Minibinder variants against a bacterial phosphoesterase

The target is a bacterial phosphoesterase, or possibly one domain of it.

Target sequence: MKVLVVSDTHGNFVPALQAHSLTQPVDAVIHLGDGIEDANLLRNLMHLDVIAVSGNCDHDATVPREVLWECEGKRVLLVHGDAYGVKGGLERLKQRAVEVCAHVVLFGHSHRATCITTSGILFLNPGTLTRTSANKTFATIEISEESINARLHDIP

Starting binder: MIIYLPINGLKLIIIYVKKKDAKKVIKKYKKKLKKYKKWRIFLYPDKNSDVDDDDEKTFIIVVIYGGKKN

Folding the sequences together gives this model.
């Protein structure tokens, strides 16, 4: 299963369309918040299966702050990250990931592309697609029963 | 500025326009696209446009089309 992961688009939906065009086909898209309107645009324009969590800048009460998604026998924790203080480190988010038995944690908020494994758990931040960023990034993650492979990408 | 993206067997055109020009550009594309089986046109404000003059604000036109008629 191949998944496109974007975050922190802040109204800049065109790079998210570019990311999809560059990585298609994908089975799903994950948007990690601070741009739920952009996630809705992707879902509706391209008829994509989009899973979203809300960030600190979002005001849509129908979008959850946290999702535990099961995919190919893996438990994937989706958060924006602000509630766990991810700008100051991953310790609180790691505690949550252990608590829910996550294999993968997808998070945003810091605008810093990150791909690390700690305590057997993959932590992936796709970075930001906001207009003002000098380095617009996104991620792909491939999940099977046998393996988890994540890649970070730049918008060209 | 115009951006062309191939997505899922369709063609996507992204057009940045000033608000005052948007209706004219949309009308032009609607006429051009009548020969296709599937087409859709959407208009969105560019939330990153930082211009005080309402007529000079940037909008984004998204054109999606495919399946040419016989």
């Amino acid at each position: 299963m191949k998944v496109l992961v974007v975050s922190d688009t802040h109204g800049n939906f065109v790079p998210a369309l570019q990311a999809h065009s560059l990585t298609q086909p994908v089975d799903a898209v994950i948007h990690l918040g601070d741009g739920i309107e952009d996630a809705n645009l992707l879902r509706n324009l391209m008829h994509l299966d989009v899973i979203a969590v809300s960030g600190n800048c979002d005001h849509d009460a129908t979008v959850p702050r946290e999702v535990l998604w099961e995919c190919e026998g893996k438990r994937v924790l989706l958060v924006h990250g602000d509630a766990y203080g991810v700008k100051g480190g991953l310790e609180r988010l790691k505690q949550r990931a252990v608590e829910v038995c996550a294999h993968v944690v997808l998070f945003g908020h810091s605008h810093r592309a990150t791909c690390i494994t700690t305590s057997g758990i993959l932590f992936l931040n796709p970075g930001t697609l906001t207009r003002t960023s000098a380095n617009k990034t996104f991620a792909t993650i491939e999940i099977s029963e046998e393996s988890i492979n994540a890649r970070l990408h730049d918008i060209p | 500025m115009i951006i062309y993206l191939p997505i899922n067997g369709l063609k996507l055109i992204i057009i940045y326009v000033k608000k005052k020009d948007a209706k004219k550009v949309i009308k032009k594309y609607k006429k051009k696209l009548k020969k296709y089986k599937k087409w859709r046109i959407f208009l969105y404000p560019d939330k990153n446009s930082d211009v005080d003059d309402d007529d000079e604000k940037t909008f984004i036109i998204v054109v999606i089309y495919g399946g040419k008629k016989n």

All structures and binding effects described here are computed, not measured.

1. Y44K replaces a tyrosine on the binder's third strand that packs against target F13 and L41. Computed binding goes down, and the variant cannot be placed on the target with confidence. A broad aromatic ring probably suits these two hydrophobic helix residues better than a flexible chain with a charged tip.

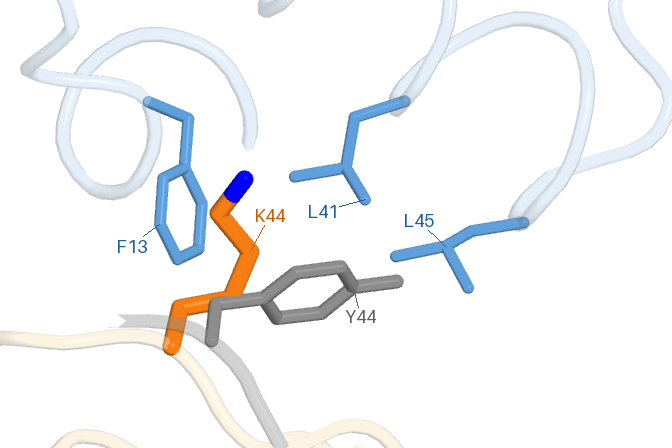
Y44K beside target F13, L41 and L45, with the old side chain in gray, the new one in orange and target residues in blue. In every panel, a dashed line is a polar contact in that particular model; the discussion ignores those that don't recur across predictions.

2. Y16F and N48S are made together. Binder Y16, on the second strand, only grazes target V14, while loop residue N48 lies against target R131 and hydrogen-bonds to it through the backbone. The pair lowers computed binding and leaves the docking uncertain. One mutation removes a hydroxyl and the other shortens a polar side chain, and either could be responsible.

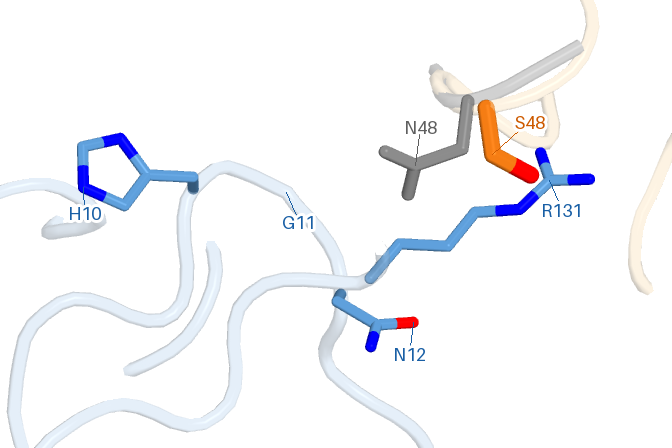
N48S overlaid on the baseline pose, near target H10, G11, N12 and R131.

3. I14L alters a second-strand binder residue that rests on target V14. Computed binding goes down, with no reliable placement for the variant. Leucine is as large as isoleucine and similarly hydrophobic, so shape is the likely issue: isoleucine branches close to the backbone, which favors a strand and may fit the target's valine more closely.

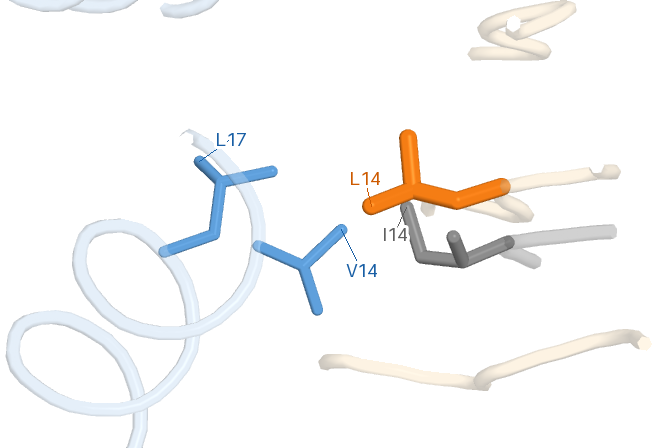
I14L with target V14 and L17.

4. N48E puts an acid in place of the binder asparagine that contacts target R131. The result is a drop in computed binding. Glutamate might be expected to pair with the arginine, but no dependable complex emerges to show such a pair. A nearby opposite charge appears insufficient to justify the mutation.

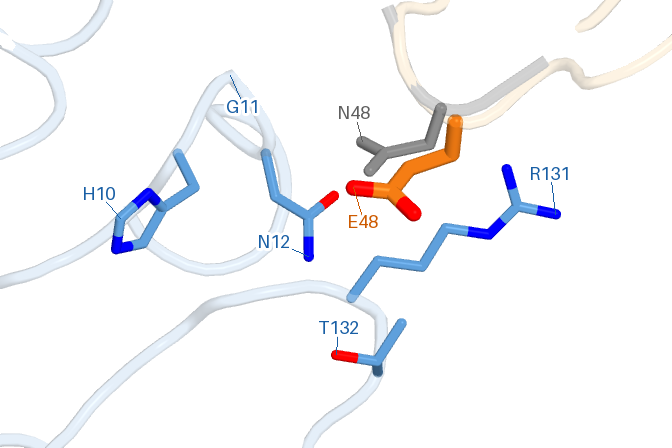
N48E superimposed on the baseline pose, among target H10, G11, N12, R131 and T132.

5. L5Q changes a leucine on the binder's first strand that packs against L17, Q18 and S21, all on one target helix. Computed binding falls, and the binder's position becomes uncertain. Although two of those partners are polar, leucine probably covers L17 and the carbon atoms of its neighbors better than an amide can.

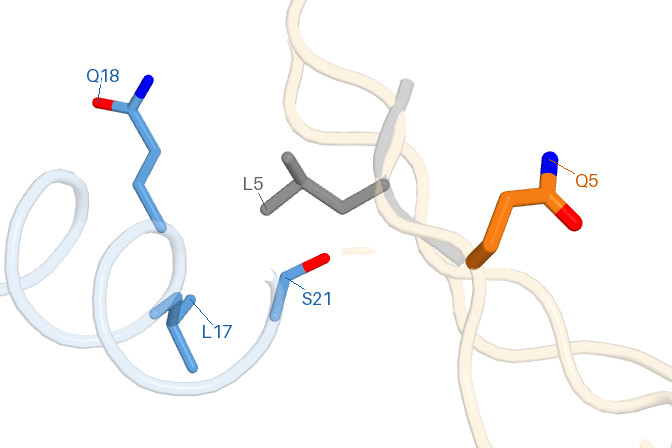
L5Q laid onto the baseline pose, facing target L17, Q18 and S21.

6. L5T is combined with Y16I, changing both the binder's contact with target L17, Q18 and S21 and its slight touch on target V14. Together they send computed binding down, without yielding a trustworthy pose. Threonine offers less nonpolar surface than leucine, and isoleucine lacks tyrosine's ring, but their effects cannot be separated here.

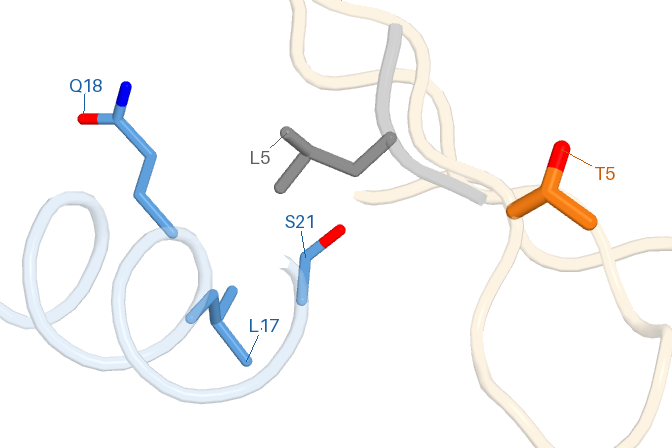
L5T shown on the baseline pose with target L17, Q18 and S21.

7. Y16L tests the binder tyrosine at the edge of target V14 on its own. Computed binding goes down, and how the variant would dock is unclear. So marginal a contact does not explain the loss. The tyrosine may help support the binder's own fold, and every variant that replaces it loses ground.

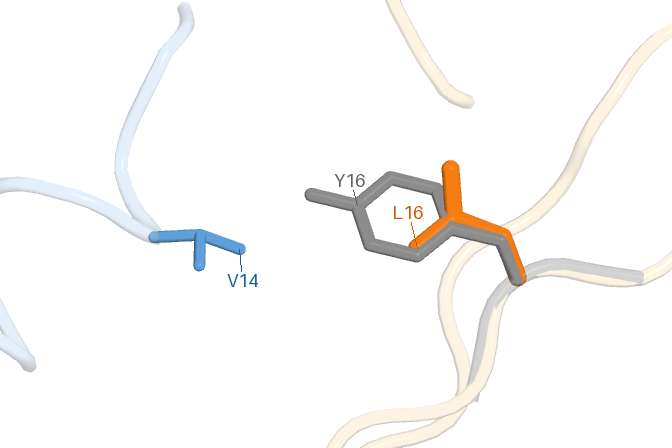
Y16L overlaid on the baseline pose near target V14.

8. N48D keeps the size and shape of the binder residue beside target R131 but turns its amide into a carboxylate. Computed binding declines, and no convincing pose is found. With both acids faring poorly, it seems that this position gains nothing from negative charge, perhaps because a carboxylate cannot donate a hydrogen bond to the neighboring target loops.

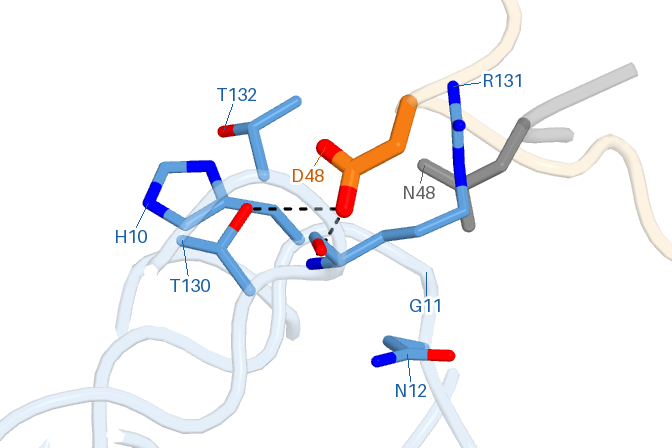
N48D with target H10, G11, N12, T130, R131 and T132.

9. L5F and Y44S change two binder packing residues at once, the leucine on target L17, Q18 and S21 and the tyrosine on target F13 and L41. Computed binding is lower, and the arrangement of the complex is unresolved. Phenylalanine may crowd the helix, or serine may leave the hydrophobic patch uncovered. This variant alone does not rule out an aromatic residue at position 5.

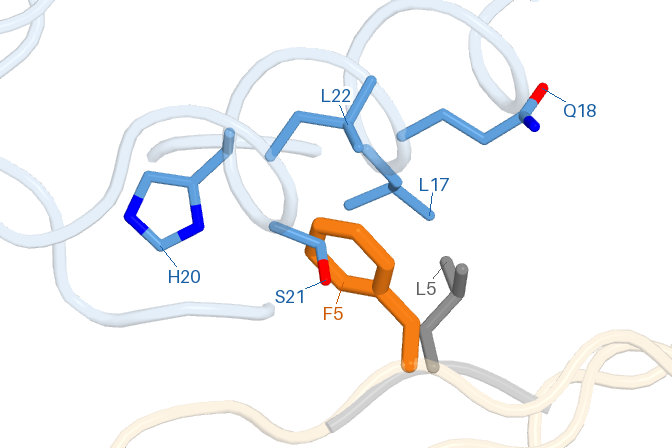
L5F superimposed on the baseline pose beside target L17, Q18, H20, S21 and L22.

10. K47E comes with I64V. Binder K47, in a loop, forms a salt bridge with target E37, and I64, on the fourth strand, packs against target L45. Down goes computed binding, with no secure placement of the binder. Turning an attractive charge pair into a repulsive one is a plausible cause, though the shorter valine may also contribute.

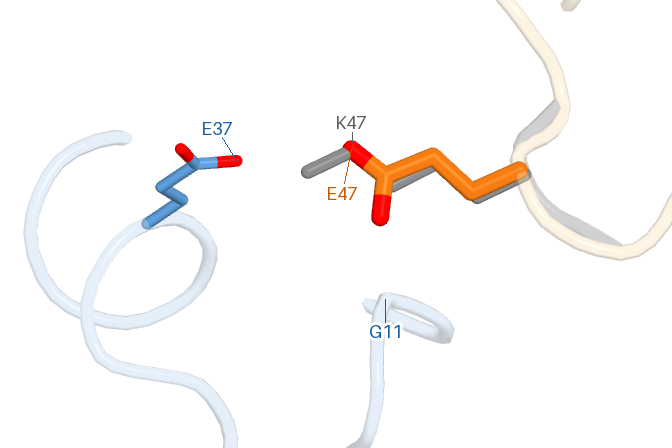
K47E near target G11 and E37.

11. F42L replaces the ring on the binder's third strand that rests against target L45. Computed binding goes up, and this variant becomes the baseline. The new leucine packs on the same target residue, so the list of partners does not explain the gain. A smaller aliphatic side chain may simply settle more comfortably against the target's leucine.

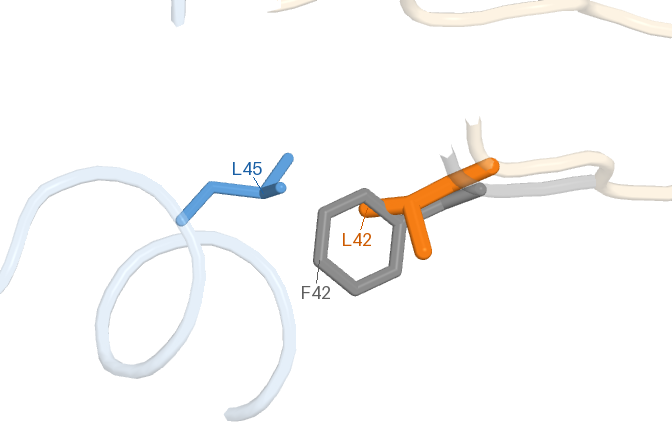
F42L against target L45.

12. V62R is made on the baseline carrying L42, where the binder's fourth-strand valine packs against target F13. Computed binding drops sharply, and the variant has no credible docked position. Arginine is much longer than valine and carries a charge that is costly to bury, both likely problems on this hydrophobic part of the target.

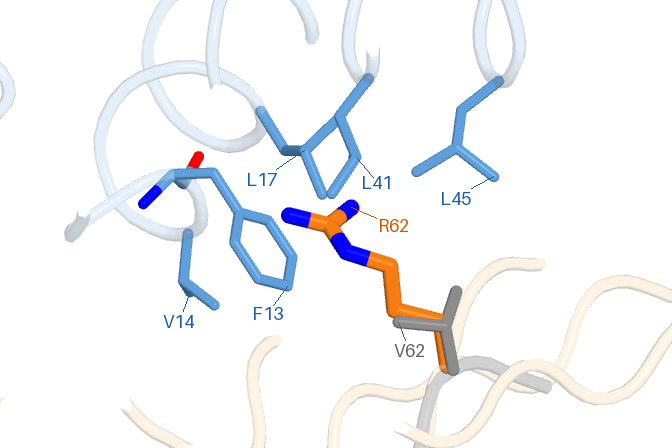
V62R laid onto the baseline pose, with target F13, V14, L17, L41 and L45.

13. I3F enlarges a first-strand binder residue that only brushes target V14 and Q18. Computed binding goes down by a large margin, and the pose is no longer dependable. The light original contacts do not account for this. The ring might collide with the target helix or disturb the binder's own packing.

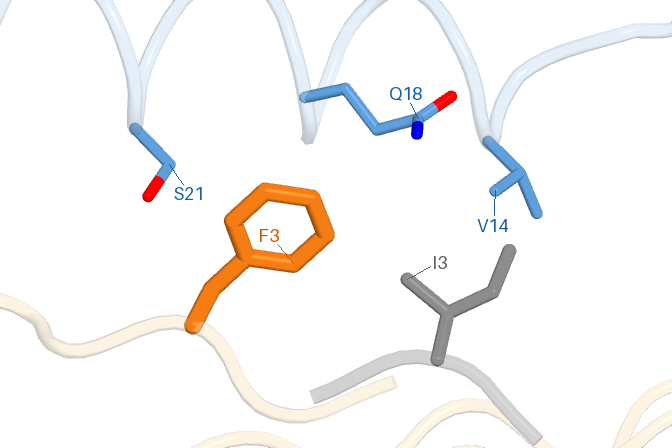
I3F overlaid on the baseline pose near target V14, Q18 and S21.

14. P6L replaces a proline on the binder's first strand whose backbone hydrogen-bonds to target S21 and Q24. Computed binding is essentially unchanged, so the baseline keeps its proline. Leucine preserves both bonds, as one would expect for contacts made by the main chain. Proline's rigid ring seems neither necessary nor much of an obstacle.

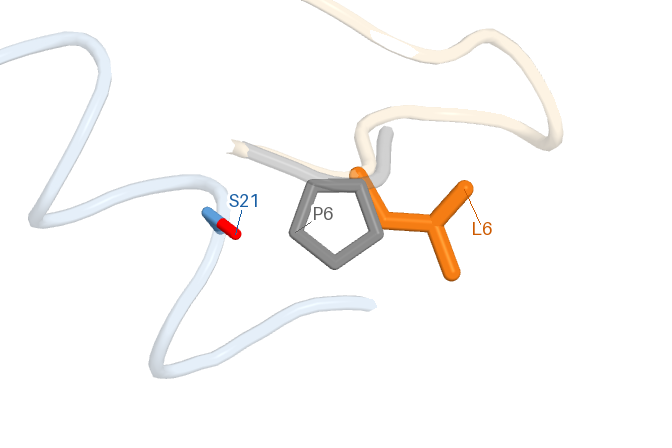
P6L beside target S21.

15. P6H puts histidine at the same binder position, where the main chain bonds to target S21 and Q24. Computed binding rises steeply, and H6 joins L42 in the baseline. Both bonds persist, and elsewhere binder R40 gains a hydrogen bond to the backbone of target L45. Since leucine made little difference, removing proline is unlikely to be the whole explanation. A polar side chain may suit this spot or subtly reseat the binder, but the local contacts do not reveal the cause.

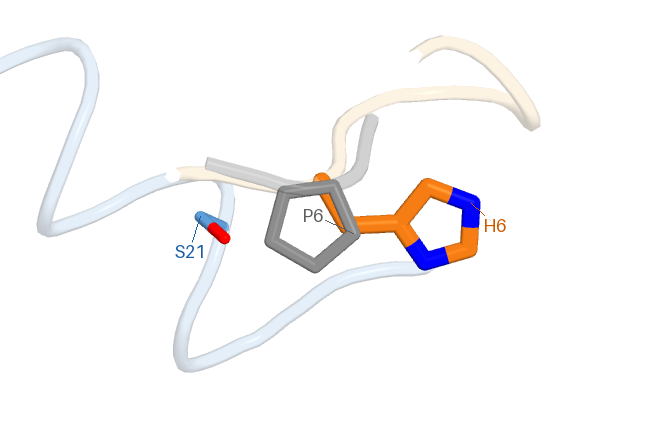
P6H beside target S21.

16. N48Q lengthens the binder asparagine by one carbon. In the current baseline, that residue packs against target R131 and hydrogen-bonds to the backbone of target H10. Computed binding goes down. Glutamine stays against R131 but loses the H10 bond, probably because its amide is now out of position. A new contact between binder I7 and target H20 does not make up the difference.

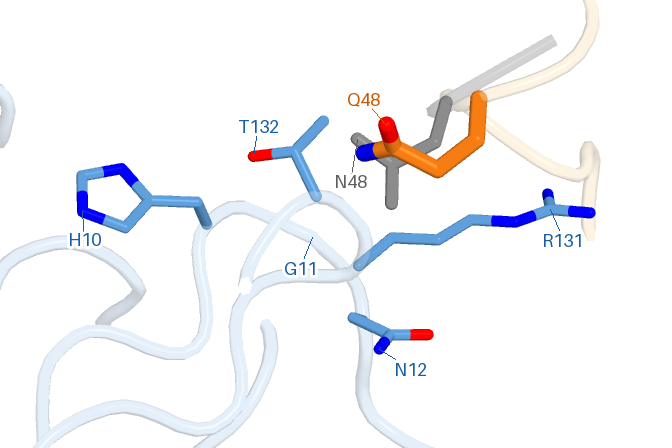
N48Q among target H10, G11, N12, R131 and T132.

17. I14Y places a large aromatic side chain where the binder's isoleucine meets target V14. There is a steep fall in computed binding, and the model cannot settle on a pose. Taken with I14L, this suggests a closely fitted site that prefers a compact, beta-branched residue and has little room for a ring.

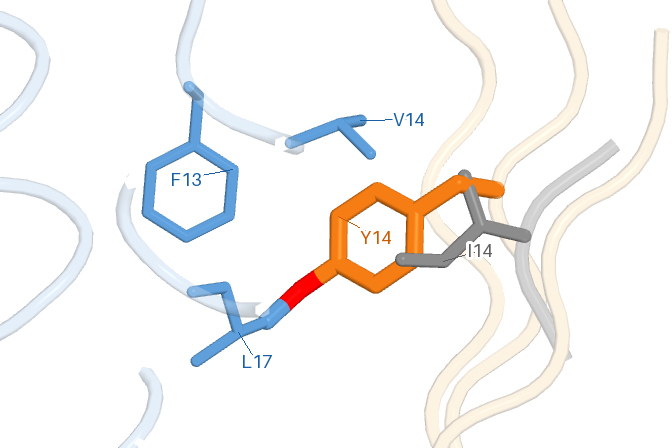
I14Y with target F13, V14 and L17.

18. L5K introduces a charge where the binder's leucine lies against target L17, Q18 and S21. Computed binding goes down heavily, leaving the docking in doubt. Lysine probably covers the helix poorly and brings its charge too close to L17. No variant that replaces this leucine matches its baseline, consistent with a need for both nonpolar character and the right size.

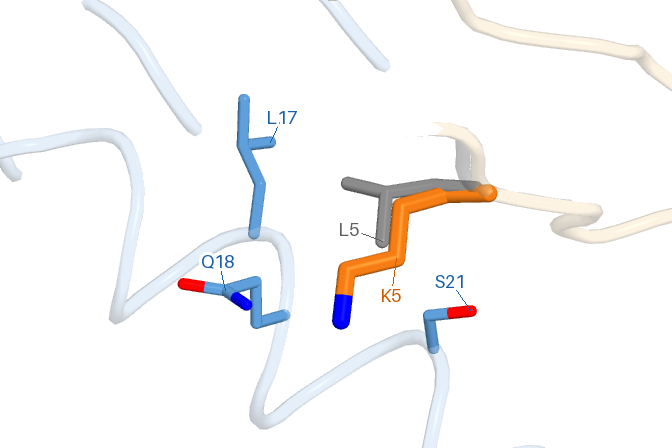
L5K superimposed on the baseline pose, facing target L17, Q18 and S21.

19. H6K and N48Y are made together. Binder H6 bonds through its backbone to target S21 and Q24, while N48 contacts target R131 and bonds to the backbone of target H10. Computed binding goes up, and both mutations are kept. K6 retains the main-chain bonds. Y48 keeps the H10 bond and the R131 contact, and adds packing on target N12 and a hydrogen bond to target T130. Binder I7 also picks up target H20. Tyrosine's ability to span these loops is a plausible reason for the gain, but neither mutation is tested alone, so neither can take the credit.

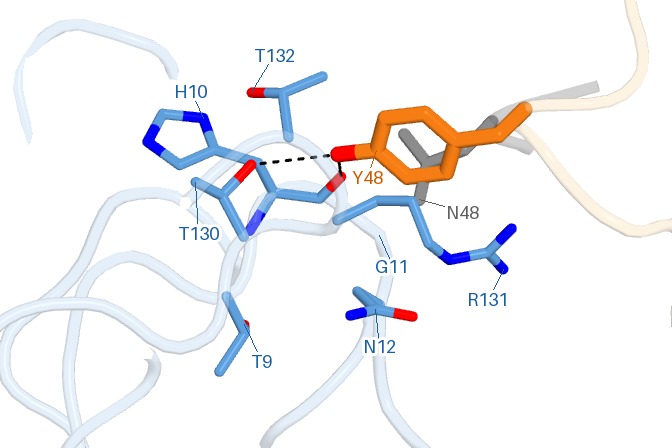
N48Y with target T9, H10, G11, N12, T130, R131 and T132.

The best design is variant 19, which differs from the start by P6K, F42L and N48Y. Its computed binding is far higher than that of the starting binder, and its interface is predicted with confidence.

Final binder: MIIYLKINGLKLIIIYVKKKDAKKVIKKYKKKLKKYKKWRILLYPDKYSDVDDDDEKTFIIVVIYGGKKN

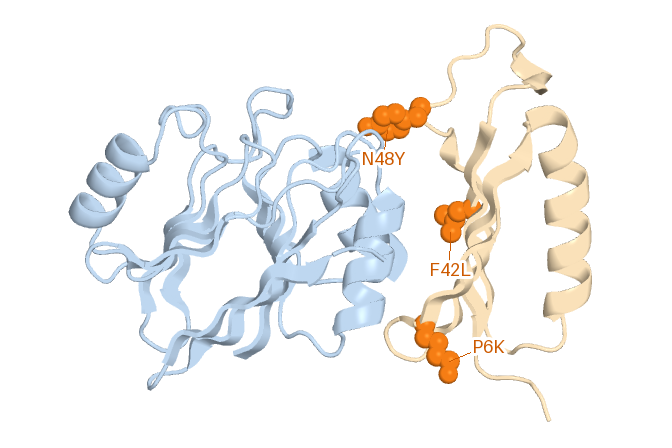
The final complex, with the target in pale blue, the binder in pale orange and side chains that differ from the start as orange spheres.

On this target, the predictions favor a sheet of well-fitted hydrophobic side chains laid across the helices. Binder L5 covers target L17, Q18 and S21, while I14, I60 and V62 cover the patch formed by target F13 and V14. Binder Y44 lies on target F13 and L41, and L42 and I64 meet target L45, with leucine preferred over phenylalanine at 42. Binder I7 and L12 reach target M46, though neither is varied.

Polar contacts surround this core. The binder backbone at position 6 bonds to target S21 and Q24, and histidine or lysine occupies that position in the best designs. Binder R40 bonds to the backbone of target L45, and binder K47 and D46 pair with target E37 and R131, respectively. Position 48 appears to want a side chain that can bond to the backbone of target H10 while lying against R131, as asparagine and tyrosine do.

The predictions argue against charges at binder positions 5, 44 and 62, acids or glutamine at 48, and aromatic rings at 3 and 14. They also favor keeping isoleucine over leucine at 14, and leaving Y16 in place despite its slight contact with the target.